# Shaping a minibinder against a UPF0178 protein

The starting design is a helical minibinder of 70 residues. It lies against a mostly helical face of its target, the UPF0178 protein SAMN03080614_100113 from Proteinivoraceae.

Target sequence: MRILVDGDGCPKVVKSCCREIAKKYKLPLTFYTTLAHYSDLTDSQEDHVFLDCKDQSVDIKLVNDTQQGDIVITQDYGLASMVLAKGGNPLGVRGEIFTHDNIDNFLLIRHQNTKLRQAKLLKGGPAKYSNQDINKFRRNLLYLIANLTSNS

Starting design: QEPLTEEELRRAVFREMLEVIRAEAAAGQEPAQEFFNQYFAGGYGDENYENYEDLEEFLDAFFERIIRSA

Computed backbone of the complex, before any changes:
Amino acid sequence: MRILVDGDGCPKVVKSCCREIAKKYKLPLTFYTTLAHYSDLTDSQEDHVFLDCKDQSVDIKLVNDTQQGDIVITQDYGLASMVLAKGGNPLGVRGEIFTHDNIDNFLLIRHQNTKLRQAKLLKGGPAKYSNQDINKFRRNLLYLIANLTSNS
Amino acid sequence: QEPLTEEELRRAVFREMLEVIRAEAAAGQEPAQEFFNQYFAGGYGDENYENYEDLEEFLDAFFERIIRSA
Repeated sequence: MRILVDGDGCPKVVKSCCREIAKKYKLPLTFYTTLAHYSDLTDSQEDHVFLDCKDQSVDIKLVNDTQQGDIVITQDYGLASMVLAKGGNPLGVRGEIFTHDNIDNFLLIRHQNTKLRQAKLLKGGPAKYSNQDINKFRRNLLYLIANLTSNS
Repeated sequence: QEPLTEEELRRAVFREMLEVIRAEAAAGQEPAQEFFNQYFAGGYGDENYENYEDLEEFLDAFFERIIRSA
């Protein structure tokens, strides 16, 4: 199994956690990012896929590369849904384990928030990334690794 | 350090996962506090720390509930 990371918009602490875990447990790790964000990922020992110019090109390449059993780090719910269709295991940057059963709820919440912002009823961005978030991400990543190891 | 077998790797990962959940519970974070209350109430204490199968079953149940309630 391997870890694929949607590198655009991924917090540095999440990337560091992925590097640490992949190194410790000897898992292949690949970051997918646009050339505009290249400097944010420099000096890593992991694999990188750099793409031309547009955020959507990262999504397309990452989904096309996804194989059954891959763990895919992304906060893009549309991408996560496509990863699920490929037999991958999408995990959000705040530790959200996306499943066939729950992905529609995340898509619905995103749709409602878009409508509220269009009506100017929702202000402020997402909550600040916290120590609770990285703890949840770390334990849920470890859970996926353990669960996929046992399925061989 | 010698390479780990698949089973040794899985045990190491589960132990690290438990340590993260323990740290979350100590910080008052949910659902980790609830997990440890159930774990302790079930008689799974420090003397049972090396009982890997019971820990695995408990963690699987914990995560299954978390995933379903998300």

The binder's first helix makes most of the contact. Its V13, F14 and M17 cover a largely hydrophobic patch formed by target Y25, L142, Y143, I145 and A146. Binder E16 forms salt bridges with target K24 and R138, and binder E24 forms one with target R139. From the third helix, F63 and I67 reach the area around target Y143 and I97.

All structures and outcomes here are computed rather than measured, with each effect reflecting how a predicted interface is rated. Each trial makes substitutions in the current lead, the best binder so far.

## Trial 1: V13S and Q29K

Problem: In the first helix, binder V13 sits among target Y25, L142, I145 and A146, while loop residue Q29 touches target Q132. What do V13S and Q29K do?

Solution: The variant comes out far behind in the prediction, with no reliable placement on the target. A small, polar serine probably covers the hydrophobic patch poorly, although the lysine may contribute too.

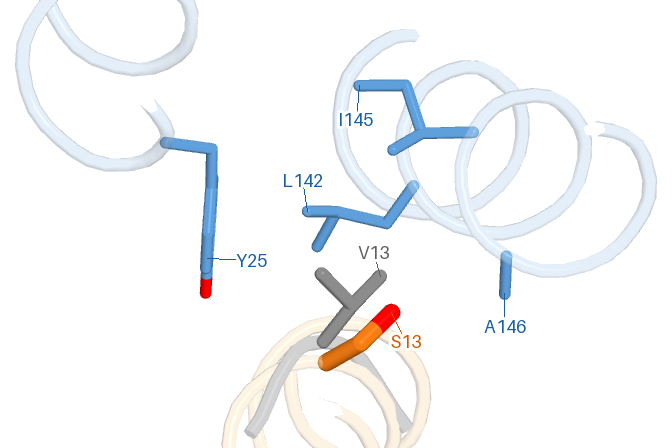
V13S laid onto the earlier design's pose, with the old side chain gray, the new one orange and target Y25, L142, I145 and A146 blue. Dashes in these pictures mark polar contacts in a single prediction; some don't hold up in repeat predictions, and the text doesn't count them.

## Trial 2: E6K, E16I and F63N

Problem: Binder E6 touches target T149 and hydrogen-bonds to S152. Binder E16 has its two salt bridges and a hydrogen bond to target Y25, and binder F63 rests on target N140 and Y143. How do E6K, E16I and F63N fare?

Solution: They fall far behind, and the prediction settles on no clear pose. Isoleucine cannot form salt bridges and asparagine offers little hydrophobic surface, but the three effects cannot be separated.

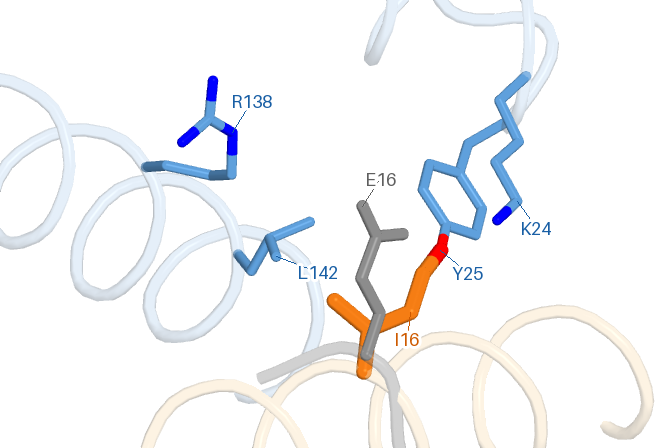
E16I beside target K24, Y25, R138 and L142.

## Trial 3: V20E

Problem: Binder V20, in the first helix, nestles against target N135, R138 and R139. What happens with V20E?

Solution: This substitution puts the design far behind in the prediction and leaves its position uncertain. Glutamate looks attractive beside two arginines, but valine probably fits against their hydrocarbon stems, where a charge would be costly to bury.

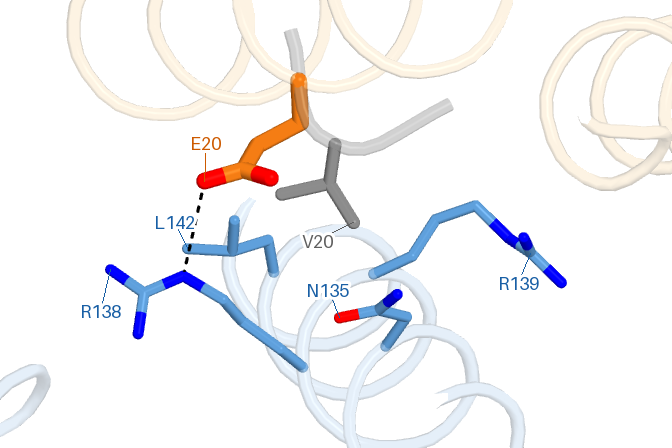
V20E among target N135, R138, R139 and L142.

## Trial 4: V20E and Q29N

Problem: Binder V20 meets target N135, R138 and R139, and binder Q29 meets target Q132. What does pairing V20E with Q29N do?

Solution: The pair comes out far behind, again without a dependable pose. V20E does as much alone, and shortening the loop's amide side chain brings no evident rescue.

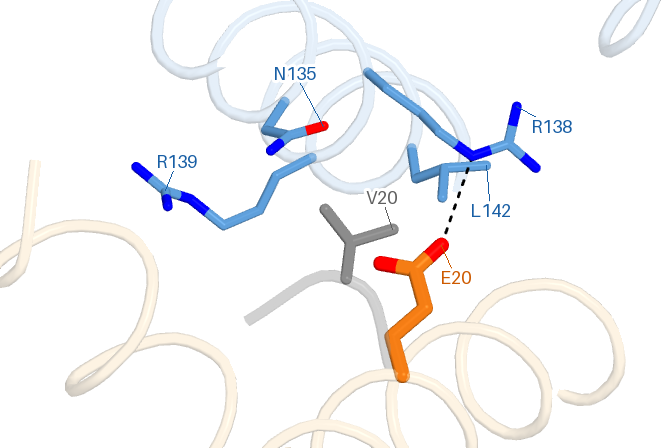
V20E in the double variant, with target N135, R138, R139 and L142.

## Trial 5: A12I

Problem: Binder A12, in the first helix, only grazes target Y25. How does A12I compare?

Solution: It lands far behind in the prediction, and no trustworthy contacts emerge to explain why. Isoleucine branches close to the backbone and favors helices less than alanine does, so it may disturb the fit beside the tyrosine.

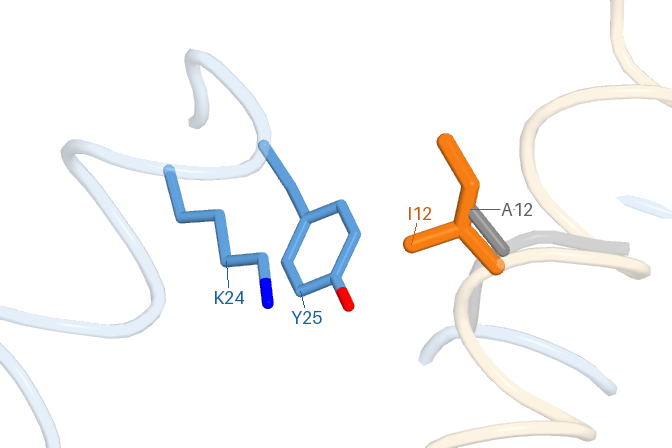
A12I overlaid on the earlier design's pose, near target K24 and Y25.

## Trial 6: Q29D

Problem: The binder's loop residue Q29 leans on target Q132. What does Q29D change?

Solution: The prediction is about level, so the starting design remains the current lead. Aspartate leaves target Q132 and just brushes K136, suggesting that the original contact matters little.

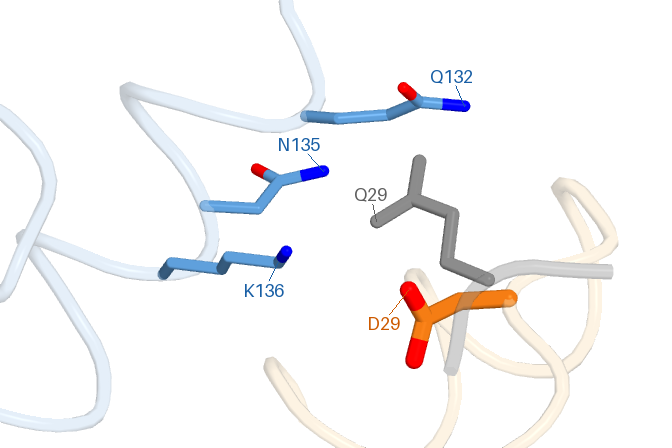
Q29D near target Q132, N135 and K136.

## Trial 7: I21Y

Problem: Binder I21, in the first helix, makes slight contact with target R139. What follows from I21Y?

Solution: The design comes out far behind and cannot be placed with confidence. Tyrosine can stack against arginine, but here its ring may be too bulky for the interface or the binder's own fold.

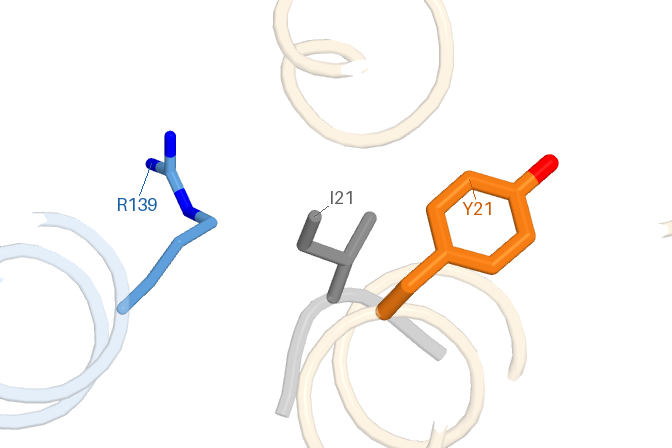
I21Y next to target R139.

## Trial 8: E24K and F63E

Problem: Binder E24 touches target N135 and pairs with R139, while binder F63 lies on target N140 and Y143. How do E24K and F63E fare?

Solution: The prediction puts them far behind, with no settled pose. Lysine may repel target R139, and glutamate may suit the aromatic surface of Y143 poorly. Either could account for the loss.

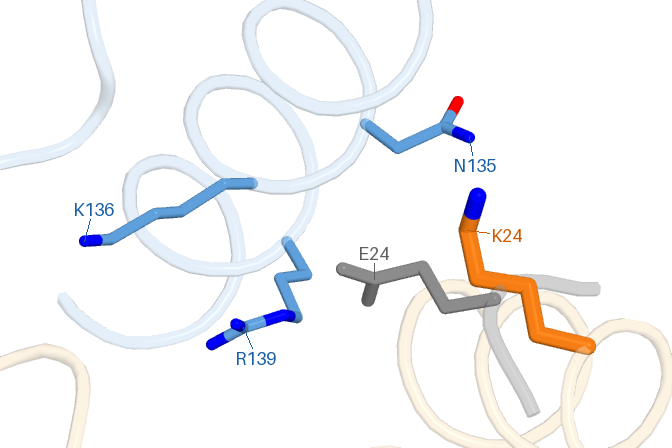
E24K overlaid on the earlier design's pose, with target N135, K136 and R139.

## Trial 9: E24R

Problem: Late in the first helix, binder E24 forms its salt bridge with target R139. What does E24R do alone?

Solution: It comes out far behind in the prediction, with the binder's placement unresolved. The likely cause is that an attractive charge pair becomes two neighboring positive charges.

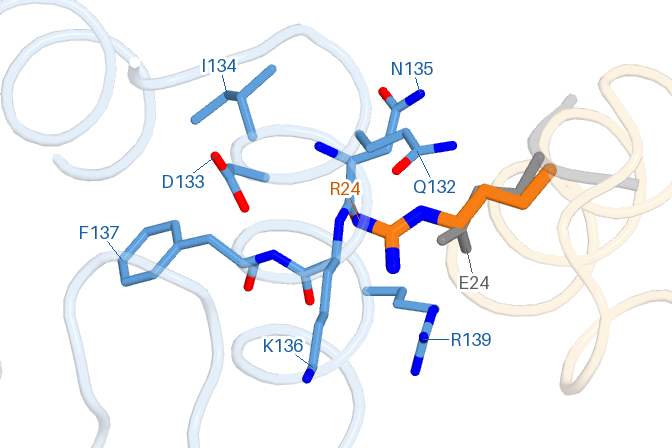
E24R overlaid on the earlier design's pose, among target residues including N135, K136 and R139.

## Trial 10: F63M

Problem: Binder F63, in the third helix, contacts target N140 and Y143. How does F63M compare?

Solution: The variant comes out ahead in the prediction and becomes the current lead. Methionine keeps the contact with target Y143. Elsewhere, binder L9 reaches target T149 and binder Q29 gains a hydrogen bond to target N135, while binder E6 loses its bond to target S152. A flexible hydrophobic side chain may let the helices settle more comfortably.

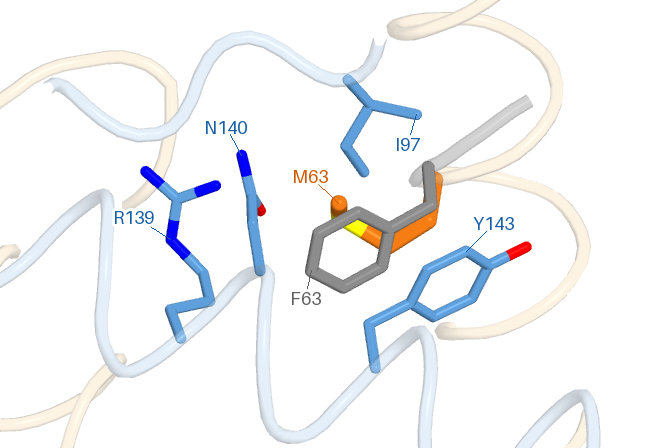
F63M with target I97, R139, N140 and Y143.

## Trial 11: Q1S and Q29D

Problem: Binder Q1 has no lasting target contact, and binder Q29 now touches target Q132 and hydrogen-bonds to N135. What do Q1S and Q29D do?

Solution: They finish about even with the current lead and are not kept. Serine skims target K26, and aspartate skims Q132. Binder M63 picks up target R139, while binder L9 loses target T149. The loop's hydrogen bond appears dispensable.

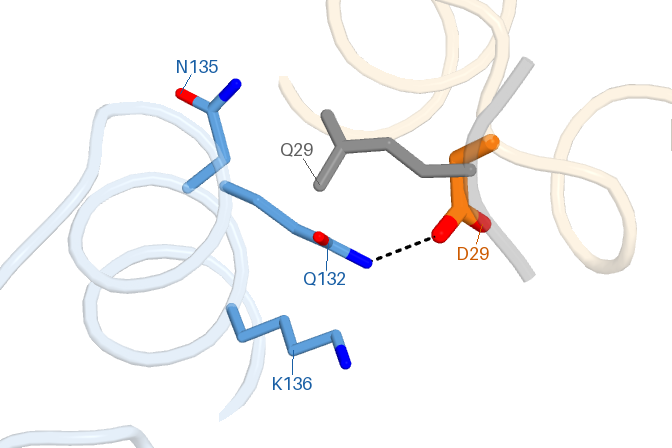
Q29D beside target Q132, N135 and K136.

## Trial 12: E6P, L9M and A70Q

Problem: Early in the first helix, binder E6 touches target T149, and binder L9 touches target Y25 and T149. The binder's last residue, A70, grazes target N102 and N105. What happens with E6P, L9M and A70Q?

Solution: This combination comes out ahead in the prediction, and all three are carried forward. Proline only brushes target T149, methionine spans Y25 and L27, and glutamine lies against E96 and F106 while hydrogen-bonding to the backbone of I97. Binder F62 gains contact with target R139, and binder I67 loses target Y143. Longer reach at both ends of the interface plausibly helps, but no single substitution can take the credit.

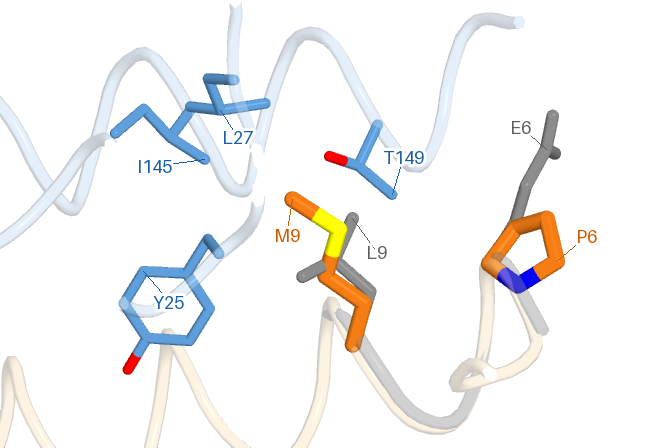
L9M and E6P near target Y25, L27, I145 and T149.

## Trial 13: E24P, D60L and M63L

Problem: Binder E24 pairs with target R139. In the third helix, D60 lightly touches target Y143, and M63 rests against it. How do E24P, D60L and M63L fare?

Solution: They drop far behind in the prediction, with no reliable pose. Proline removes the charge and may distort the first helix, though either leucine could share the blame.

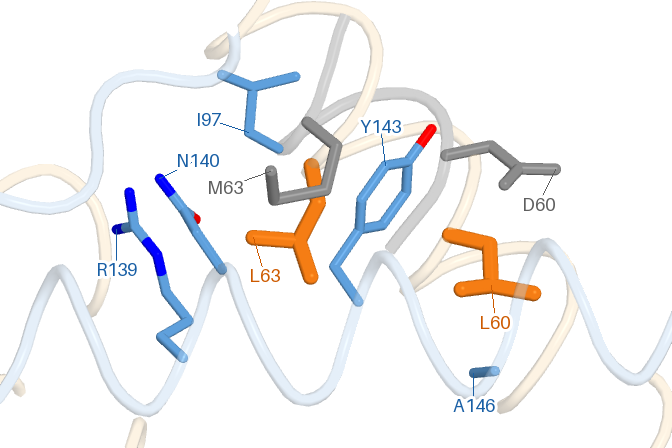
M63L and D60L with target I97, R139, N140, Y143 and A146.

## Trial 14: E16D, E24A and F62L

Problem: Binder E16 forms salt bridges with target K24 and R138, while binder E24 and F62 both engage target R139. What do E16D, E24A and F62L do?

Solution: The variant comes out behind in the prediction. Aspartate keeps its bonds to target K24 and Y25 but loses R138, alanine merely grazes N135, and leucine has no steady target contact. Reduced contact with both arginines is the likely combined cost.

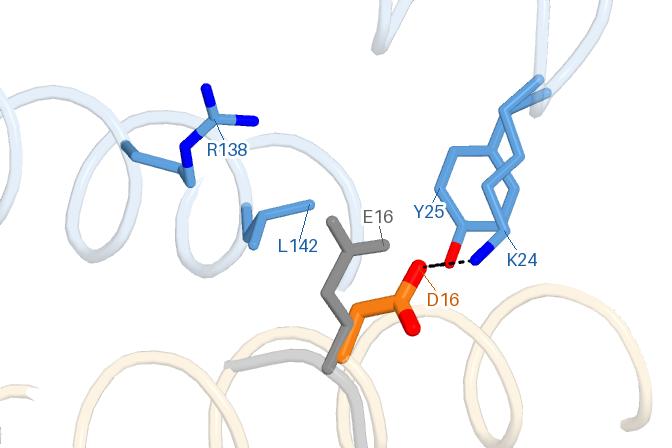
E16D beside target K24, Y25, R138 and L142.

## Trial 15: E2P and P31N

Problem: Neither binder E2, in the opening loop, nor P31, in the second helix, consistently touches the target. What follows from E2P and P31N?

Solution: The pair comes out ahead in the prediction and joins the current lead. Neither new residue makes steady target contact, so the contacts do not explain the gain. An effect on the binder's own shape is possible.

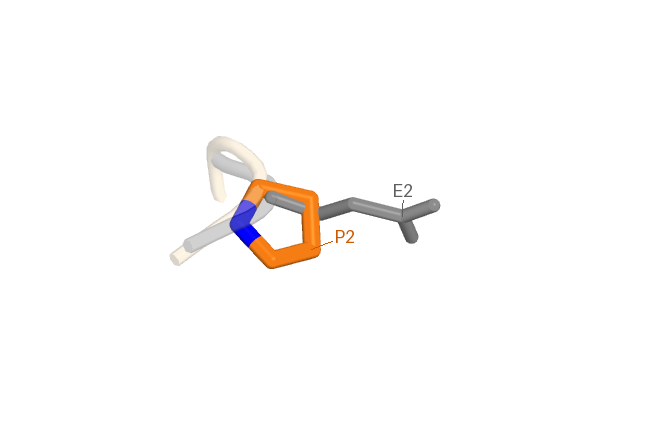
E2P, with no target residue close enough to draw.

## Trial 16: A12Q and I66V

Problem: Binder A12 now has a backbone hydrogen bond to target Y25, and binder I66, in the third helix, grazes target R139. How do A12Q and I66V compare?

Solution: The prediction hardly moves, and the current lead stays. Glutamine rests on target Y25, while valine lightly touches R139 and N140. Position 12 can accept a larger residue in this design, so isoleucine's earlier difficulty may reflect shape more than size.

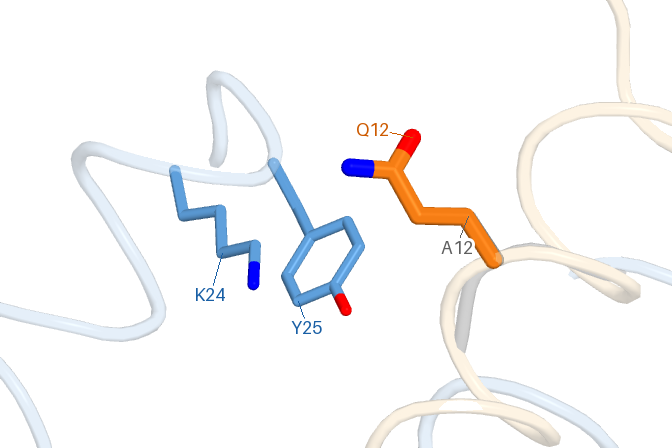
A12Q near target K24 and Y25.

## Trial 17: P6Y and Y52S

Problem: Binder P6 just reaches target T149, while binder Y52, in the third helix, has no steady target contact. What do P6Y and Y52S do?

Solution: They come out behind in the prediction. The new tyrosine makes fuller contact with target T149, but binder F62 loses target R139. Removing the ring at position 52 might loosen the binder's fold, though neither change is tested alone.

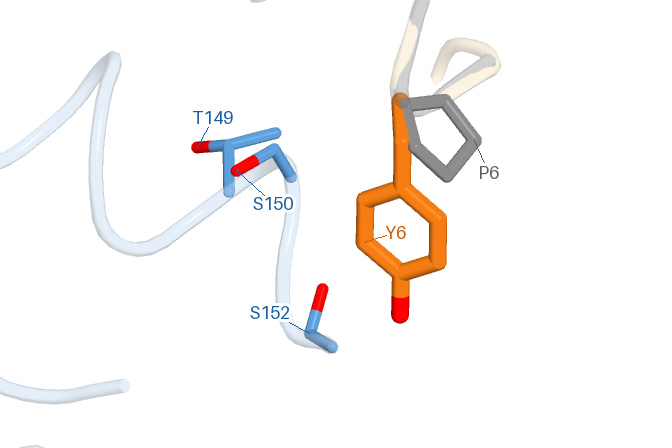
P6Y beside target T149, S150 and S152.

## Trial 18: L59I

Problem: Binder L59, in the third helix, makes no sustained contact with the target. What does L59I change?

Solution: It comes out about level in the prediction and is not retained. Isoleucine brushes target Y143, and binder V13 loses contact with target I145. Swapping these similar hydrophobic residues seems to matter little.

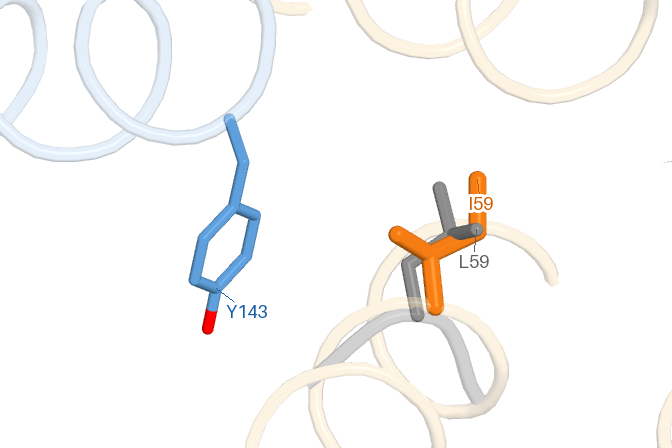
L59I near target Y143.

## What this target wants from a binder

The best design comes from trial 15 and carries E2P, E6P, L9M, P31N, F63M and A70Q. It comes out far ahead of the start, with a confidently predicted interface.

Final design: QPPLTPEEMRRAVFREMLEVIRAEAAAGQENAQEFFNQYFAGGYGDENYENYEDLEEFLDAFMERIIRSQ

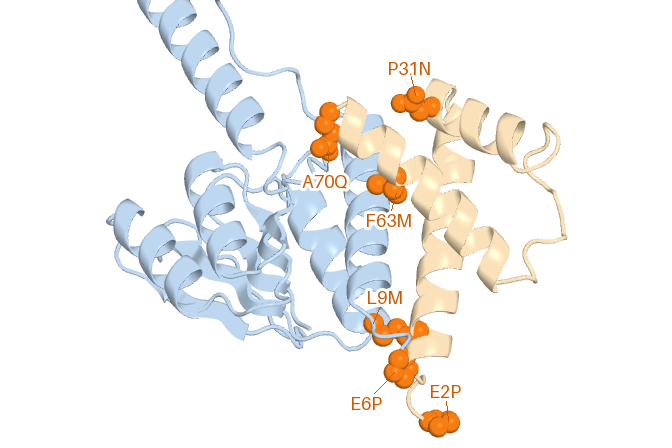
The final complex, with the target pale blue, the binder pale orange and side chains that differ from the start as orange spheres.

The predictions favor a first helix that presents hydrophobic side chains. Binder M9, V13, F14 and M17 cover the target surface around Y25, L27, L142 and A146, and compact V20 fits beside target R138 and R139. Acidic residues complement the bordering charges: binder E16 pairs with target K24 and hydrogen-bonds to Y25, and binder E24 pairs with target R139.

In the third helix, the predictions prefer methionine to phenylalanine at position 63, against target Y143. Binder F62 and I67 add nonpolar contact with target R139 and I97, respectively. Binder Q70 supplies a hydrogen bond to the target backbone, although its benefit, like that of M9, is seen only in combination.

The clearest things to avoid, according to the predictions, are isoleucine at binder position 12, glutamate at 20, tyrosine at 21 and arginine at 24. Combined substitutions also suggest caution with polar residues at 13 or 63 and with shortening the glutamates at 16 and 24. Aspartate at 29 and isoleucine at 59 are tolerated, and positions away from the interface deserve attention, since they too can move the prediction.